The target is the anti-sigma B factor antagonist from Bacillaceae.

Target sequence: MLEINSTSVADKSMTVFLSGYIDITTASILTTYVEQLDELHHKTLSLNFKDVSFIDSTGIGAILKIIFSSQDQDFEVKLEEMSTELKDILEMVGVFRILEAVQRD

Starting antibody Fv, with heavy (H:) and light (L:) chains each numbered sequentially: VH: QVQLVQSGAEVKKPGSSVKVSCKASGYGVTSNEINWVRQAPGQGLEWMGEIDLESGDTYYNEKFKAKATITADKSTSTAYMELSSLRSEDTAVYYCARPKYKGLYFFPYWGQGTTVTVSS VL: DIQMTQSPSSLSASVGDRVTITCRASQDILIYLNWYQQKPGKAPKLLIYYVTILQSGVPSRFSGSGSGTDFTFTISSLQPEDIATYFCQQSYELPLTFGGGTKVEIK

This is the structural model for those sequences.
Amino acid sequence: MLEINSTSVADKSMTVFLSGYIDITTASILTTYVEQLDELHHKTLSLNFKDVSFIDSTGIGAILKIIFSSQDQDFEVKLEEMSTELKDILEMVGVFRILEAVQRD
Amino acid sequence: QVQLVQSGAEVKKPGSSVKVSCKASGYGVTSNEINWVRQAPGQGLEWMGEIDLESGDTYYNEKFKAKATITADKSTSTAYMELSSLRSEDTAVYYCARPKYKGLYFFPYWGQGTTVTVSS
Amino acid sequence: DIQMTQSPSSLSASVGDRVTITCRASQDILIYLNWYQQKPGKAPKLLIYYVTILQSGVPSRFSGSGSGTDFTFTISSLQPEDIATYFCQQSYELPLTFGGGTKVEIK
């Protein structure tokens, strides 16, 4: 189960709060939610993982899809408040290296 | 749009050399890397190596290190690959390919291919 | 070097059929797997990168799954224009390596 809430923080950013599991059963919920957000152009989208308890390879694919779409749709992505365990998983897979490569110029 | 244009087909004798070019143009990519991939007739794809057009840094597949020399001209955004001591088994289509992002090795951009035929 | 083994080497299916191609890596490559389509006389065309992400302009009938060493490419409903050879490619480490290809035909 994945619950998603968002809030706009000033005109230049939006935070999407994720709670629960990001896996094969929920990954499309996350990507669809982000695809339906208006007004990301020239803004920062922050994905907040404070309440995320589980992620699998399909869930990582959803995060990567959002990262790659950010270049096409001209917004920035930040990944925030990851647990130590989640951060280690994303580091092992190379998500932070990929994010840096996409957002470098 | 992003475009990779390669030099034309070549017919060469065994023992000679050939230099294939790949000119990059367009915008919308953050990568300066050009990769070379070969495909022998009826065969699969083999990665040969890469060059960063900005730094000139190269990385070779060890299988092709003695056969291929990859260079670049930054001022014309052109990569070159020279194949030496040509043999009949070097007959292949040679492609250049370019990633969208530096260091991410998936290739949305390909040249049209350059056919090199080595025959006596 | 990482060996990429595709199966089958060729297949025939009817228009509308579900087509499945597998790719196996000789070692764990995590999610670093891409899929290409190649038609005769043409350069390869990127379809899918990082296992599951569709390249812009690629129809949704194409999909990918897997992680680690075992990967699957699926065409949910085969169309006449899908006649081609399909290749997997690992991007986990250099040298980059490709699978041997799967030739897909309409019967």

All structures and binding outcomes here are computed estimates, and none has been measured.

The first design changes H:threonine 30 to histidine and L:isoleucine 31 to leucine, both in CDR1 loops. H:Thr30 grazes the target's Ala101, and L:Ile31 rests on its Val93. Good or bad for predicted binding? Good, and this becomes the baseline. H:His30 hydrogen-bonds to Gln71, while L:Leu31 packs against Ile60. Either new contact could explain the gain.

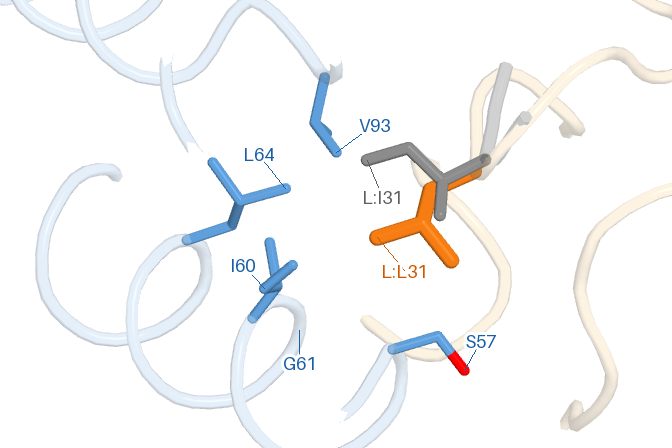
L:isoleucine 31 to leucine near Ile60 and Val93, with the old side chain gray, the new one orange and target residues blue. These views use one predicted model apiece and draw its polar contacts as dashes; some don't hold up in repeat predictions, and the text doesn't count them.

L:Tyr32 lies against Val93 and hydrogen-bonds to its backbone and to Arg97, while L:Ile53 in CDR-L2 covers Leu64, Lys65 and Phe68. Would changing L:tyrosine 32 and L:isoleucine 53 to glutamate outcompete the baseline? No, it is predicted to lose badly. L:Glu32 forms a salt bridge with Arg97 but loses Val93, and L:Glu53 keeps only Lys65. L:Leu30 gains Val93, while L:Tyr50 loses Leu64. Charge pairing apparently cannot repay the lost packing and hydrogen bonding.

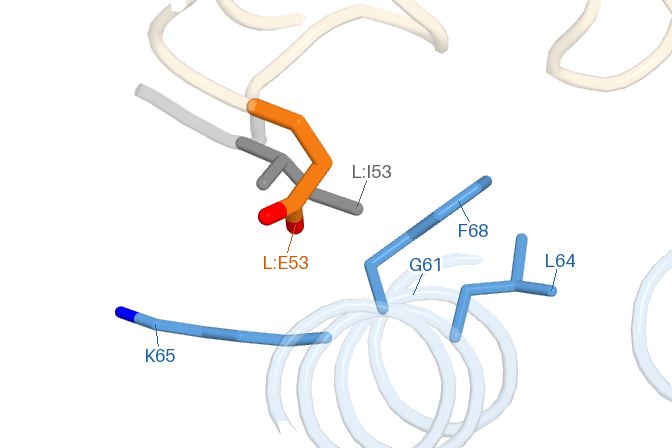
L:isoleucine 53 to glutamate near Leu64, Lys65 and Phe68.

H:Tyr101 in CDR-H3 packs against Phe68, Gln71, Ala101 and Val102. Is H:tyrosine 101 to alanine an improvement? No, predicted binding takes a large step backward. No reliable pose emerges, probably because a methyl group cannot fill the space the ring occupies.

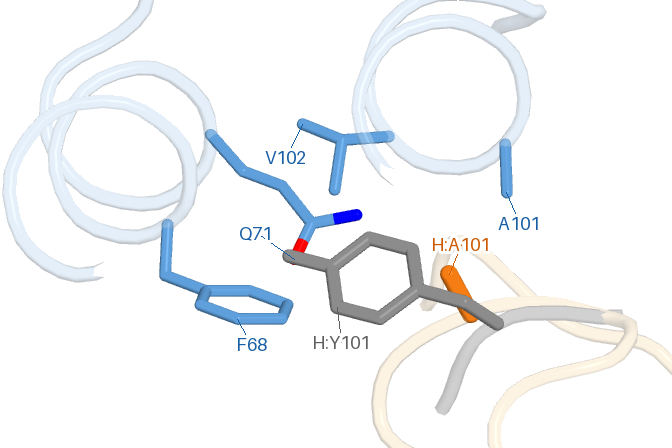
H:tyrosine 101 to alanine near Phe68, Gln71, Ala101 and Val102.

The next design changes H:histidine 30 to asparagine, H:tyrosine 101 to tryptophan, H:leucine 104 to valine and L:tyrosine 49 to tryptophan. H:His30 bonds to Gln71, and the others all touch Phe68, with H:Leu104 also reaching Ile98 and Ala101. What is the predicted effect? Very unfavourable. The binder has no dependable placement. Resizing several side chains around Phe68 may spoil the fit, though no single edit can be blamed.

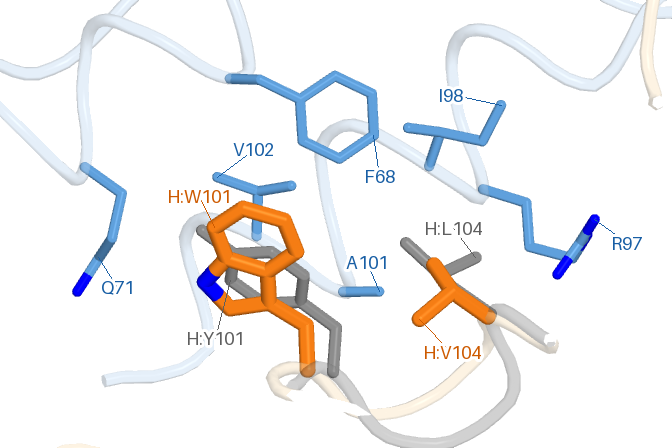
H:tyrosine 101 to tryptophan and H:leucine 104 to valine, overlaid on the earlier pose near Phe68, Ile98 and Ala101.

L:Tyr32 hydrogen-bonds to Arg97 and the Val93 backbone. Does L:tyrosine 32 to phenylalanine weaken the interaction? Yes, the modelled interaction weakens greatly, and the pose becomes uncertain. Only the hydroxyl is removed, which suggests that this position needs a hydrogen-bonding group.

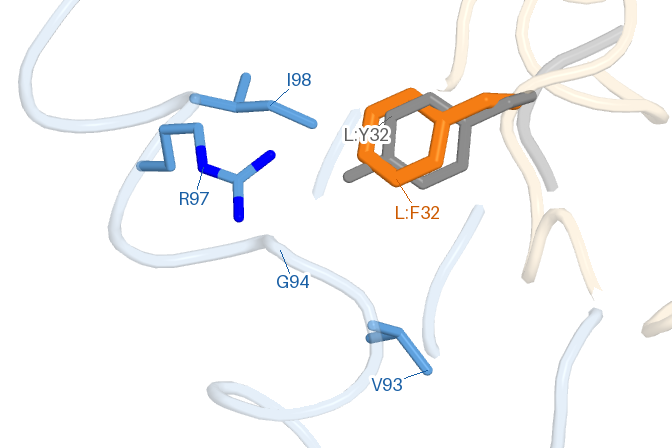
L:tyrosine 32 to phenylalanine near Val93 and Arg97.

L:Leu30 brushes Met92 and Val93, close to where L:Tyr32 makes its hydrogen bonds. Are L:leucine 30 to methionine and L:tyrosine 32 to leucine good or bad for predicted binding? Very bad. No trustworthy pose results. Leucine, like phenylalanine, has no polar group, which may be enough to explain the loss.

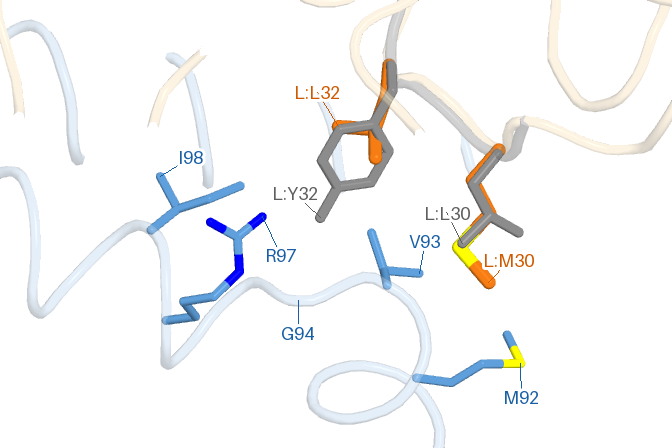
L:leucine 30 to methionine and L:tyrosine 32 to leucine, overlaid on the earlier pose near Met92, Val93 and Arg97.

Another design changes H:tyrosine 101 to serine, H:phenylalanine 106 to leucine, L:leucine 31 to alanine and L:tyrosine 32 to leucine. The heavy-chain rings touch Phe68, L:Leu31 touches Ile60, and L:Tyr32 bonds to Val93 and Arg97. Would it outcompete the baseline? No, it is expected to lose heavily. Its placement is unresolved. Every edit shrinks a contacting side chain, probably removing too much packing.

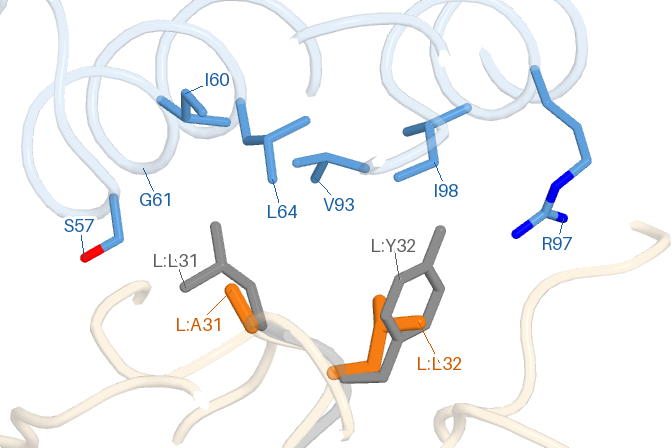
L:leucine 31 to alanine and L:tyrosine 32 to leucine, overlaid on the earlier pose near Ile60, Val93 and Arg97.

H:Leu104, H:Phe106 and the framework residue L:Tyr49 surround Phe68, while L:Leu31 meets Ile60. Is it an improvement to change H:leucine 104 to phenylalanine, H:phenylalanine 106 to asparagine, L:leucine 31 to glutamate and L:tyrosine 49 to arginine? No, the prediction is far worse, with no clear pose. Polar and charged groups plausibly suit these oily surfaces poorly.

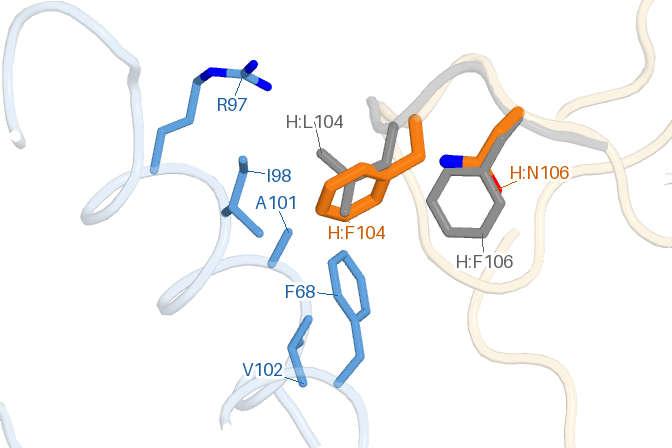
H:leucine 104 to phenylalanine and H:phenylalanine 106 to asparagine, overlaid on the earlier pose near Phe68 and Ile98.

H:Tyr105 sits in CDR-H3 without lasting target contact. How does H:tyrosine 105 to asparagine affect binding? Favourably: predicted binding improves, and this becomes the baseline. H:Asn105 makes no lasting contact either, so contacts do not explain the gain. An effect on loop shape is possible.

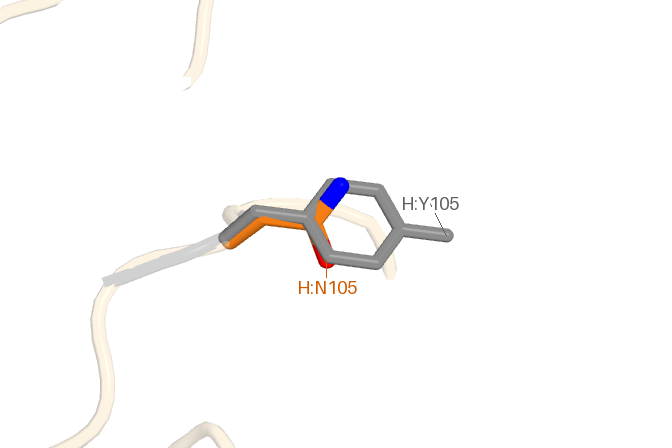
H:tyrosine 105 to asparagine, with no target residue close enough to draw.

H:Lys100 forms a salt bridge with Asp72, and L:Tyr50 packs against Leu64, Phe68 and Ile98. Do H:lysine 100 to arginine and L:tyrosine 50 to phenylalanine weaken the interaction? No, the computed interaction is essentially unaffected, and the baseline stays. The same contacts persist, suggesting that the positive charge and the ring are what matter.

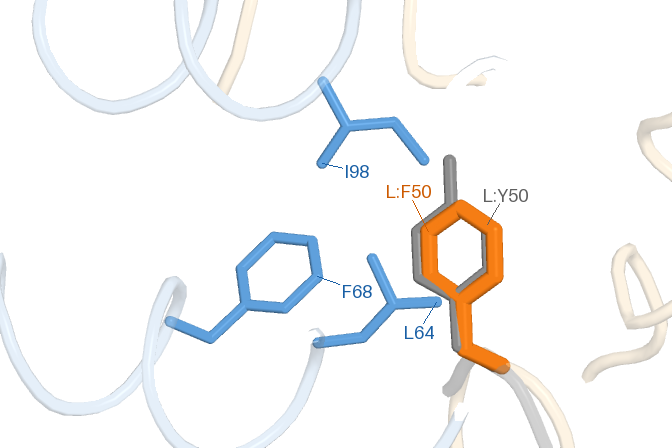
L:tyrosine 50 to phenylalanine near Leu64, Phe68 and Ile98.

L:Tyr49 leans against Phe68. Is L:tyrosine 49 to methionine good or bad for predicted binding? Bad. L:Met49 still reaches Phe68, but a flexible chain may support it less well than a flat ring does.

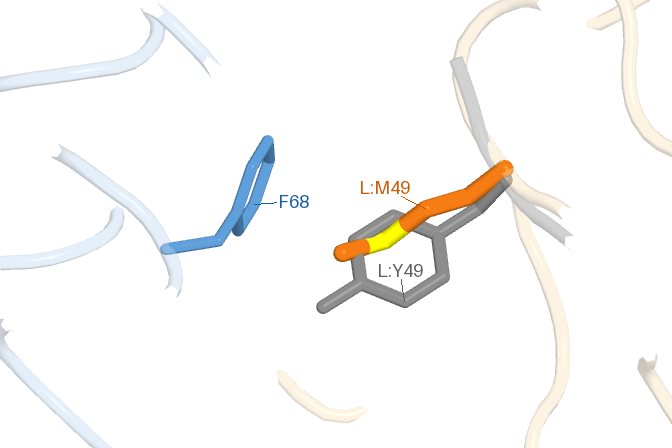
L:tyrosine 49 to methionine beside Phe68.

The next design changes H:lysine 100 to glutamine, H:leucine 104 to aspartate, L:tyrosine 32 to valine and L:tyrosine 49 to aspartate. H:Lys100 pairs with Asp72, L:Tyr32 bonds to Val93 and Arg97, and the others pack on Phe68. Would it outcompete the baseline? No, it is predicted to fall far behind, without a credible pose. Losing polar partners while placing acids against hydrophobic surface is the likely cause.

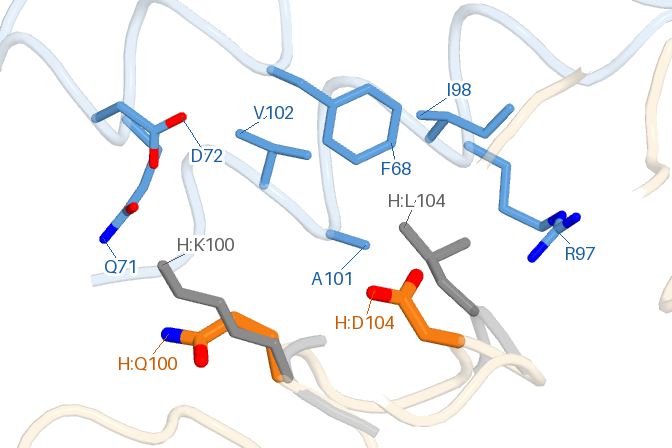
H:leucine 104 to aspartate and H:lysine 100 to glutamine, overlaid on the earlier pose near Phe68, Asp72 and Ile98.

L:Leu30 skims Met92 and Val93, while L:Glu93 in CDR-L3 has no stable target contact. Are L:leucine 30 to isoleucine and L:glutamate 93 to serine an improvement? No, predicted binding is on par, and neither is kept. L:Ile30 packs against Val93, and L:Ser93 stays uninvolved. These peripheral positions seem tolerant of such edits.

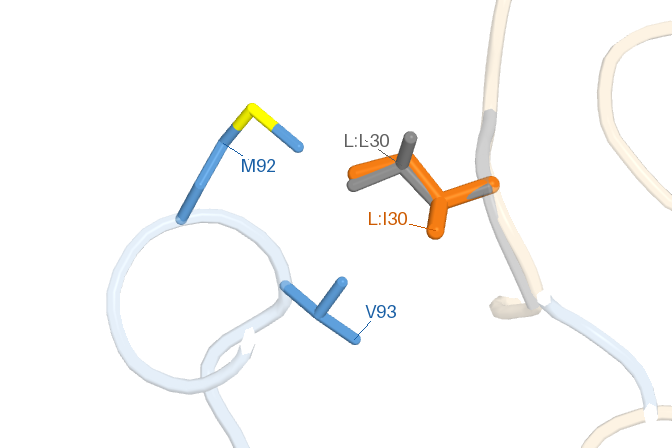
L:leucine 30 to isoleucine near Met92 and Val93.

H:Pro108 in CDR-H3 makes no steady target contact, and L:Leu31 rests on Ile60. What is the effect of H:proline 108 to aspartate with L:leucine 31 to isoleucine? Strongly unfavourable in the prediction. L:Ile31 returns to Val93, leaving Ile60, and H:Asp108 finds no partner on the target. The lost packing could be responsible, as could a loop loosened by losing proline.

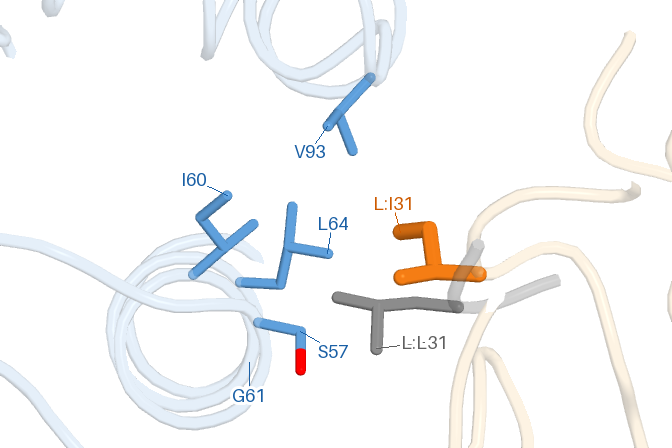
L:leucine 31 to isoleucine near Ile60 and Val93.

A further design changes H:tyrosine 101 to glycine, H:lysine 102 to leucine, L:leucine 31 to valine and L:tyrosine 50 to aspartate. Both tyrosines touch Phe68 and nearby hydrophobic residues, H:Lys102 lies against Arg104, and L:Leu31 meets Ile60. Does this weaken the interaction? Yes, predicted binding drops sharply, and no pose is convincing. Stripping both rings from Phe68 is a plausible reason.

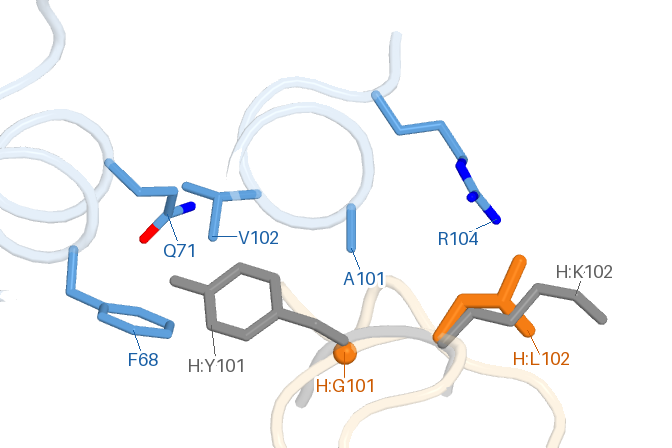
H:lysine 102 to leucine and H:tyrosine 101 to glycine, overlaid on the earlier pose near Phe68, Val102 and Arg104.

Now consider H:serine 55 to aspartate, H:lysine 100 to arginine, L:tyrosine 32 to histidine and L:leucine 94 to lysine. H:Lys100 pairs with Asp72, L:Tyr32 bonds to Val93 and Arg97, and the other two have no regular target contact. Good or bad for predicted binding? Good, and all four enter the baseline. H:Arg100 keeps the salt bridge, L:His32 keeps the Val93 backbone bond but not the Arg97 one, and L:Leu30 now packs on Met92. H:Asp55 and L:Lys94 remain unengaged. Histidine apparently supplies the donor that phenylalanine lacks, but the gain cannot be assigned to one edit.

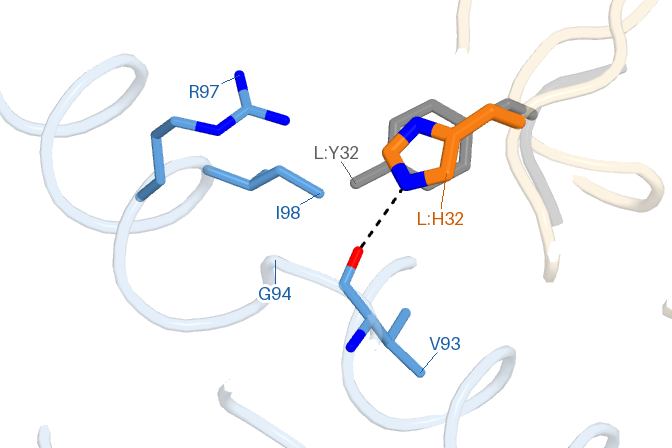
L:tyrosine 32 to histidine near Val93 and Arg97.

H:Phe106 packs against Phe68. Would H:phenylalanine 106 to tyrosine outcompete the baseline? Probably not; they are predicted to be evenly matched, so the baseline stays. H:Tyr106 keeps the contact, and its hydroxyl seems to add little.

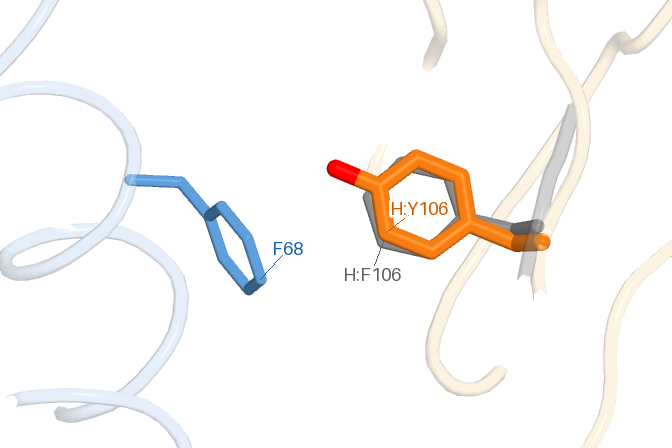
H:phenylalanine 106 to tyrosine beside Phe68.

The best design carries H:His30, H:Asp55, H:Arg100, H:Asn105, L:Leu31, L:His32 and L:Lys94. It has a confidently modelled interface and is predicted to bind far better than the start.

Final sequence: VH: QVQLVQSGAEVKKPGSSVKVSCKASGYGVHSNEINWVRQAPGQGLEWMGEIDLEDGDTYYNEKFKAKATITADKSTSTAYMELSSLRSEDTAVYYCARPRYKGLNFFPYWGQGTTVTVSS VL: DIQMTQSPSSLSASVGDRVTITCRASQDILLHLNWYQQKPGKAPKLLIYYVTILQSGVPSRFSGSGSGTDFTFTISSLQPEDIATYFCQQSYEKPLTFGGGTKVEIK

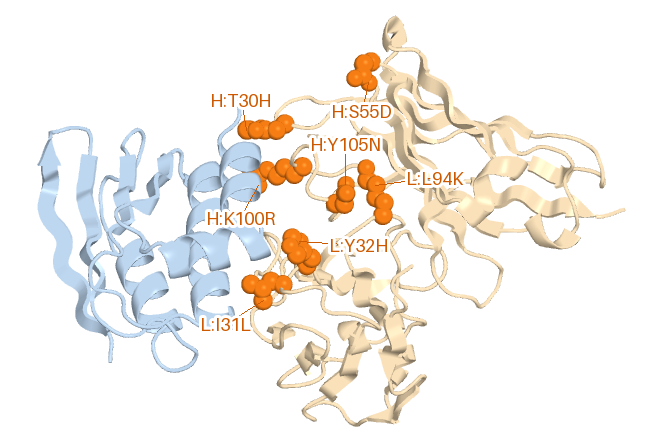
The final complex, with the target pale blue, the binder pale orange and side chains that differ from the start as orange spheres.

The predictions favor a hydrophobic wrap around the target's helical Phe68 and its neighbours Leu64 and Ile98. Aromatic rings at H:101, H:106, L:49 and L:50 provide it, together with H:Leu104 and L:Ile53. Phenylalanine and tyrosine appear interchangeable at H:106 and L:50.

Around that core, the predictions favor a ring at L:32 that can donate a hydrogen bond to the Val93 backbone, and a positive charge at H:100 for Asp72. They also favor H:His30 against Gln71 and L:Leu31 against Ile60, though neither is tested alone. Asparagine is preferred to tyrosine at H:105, despite making no steady contact. They argue against shrinking H:Tyr101, putting a purely nonpolar side chain at L:32, or trading hydrophobic packing for charge, even when a new salt bridge results.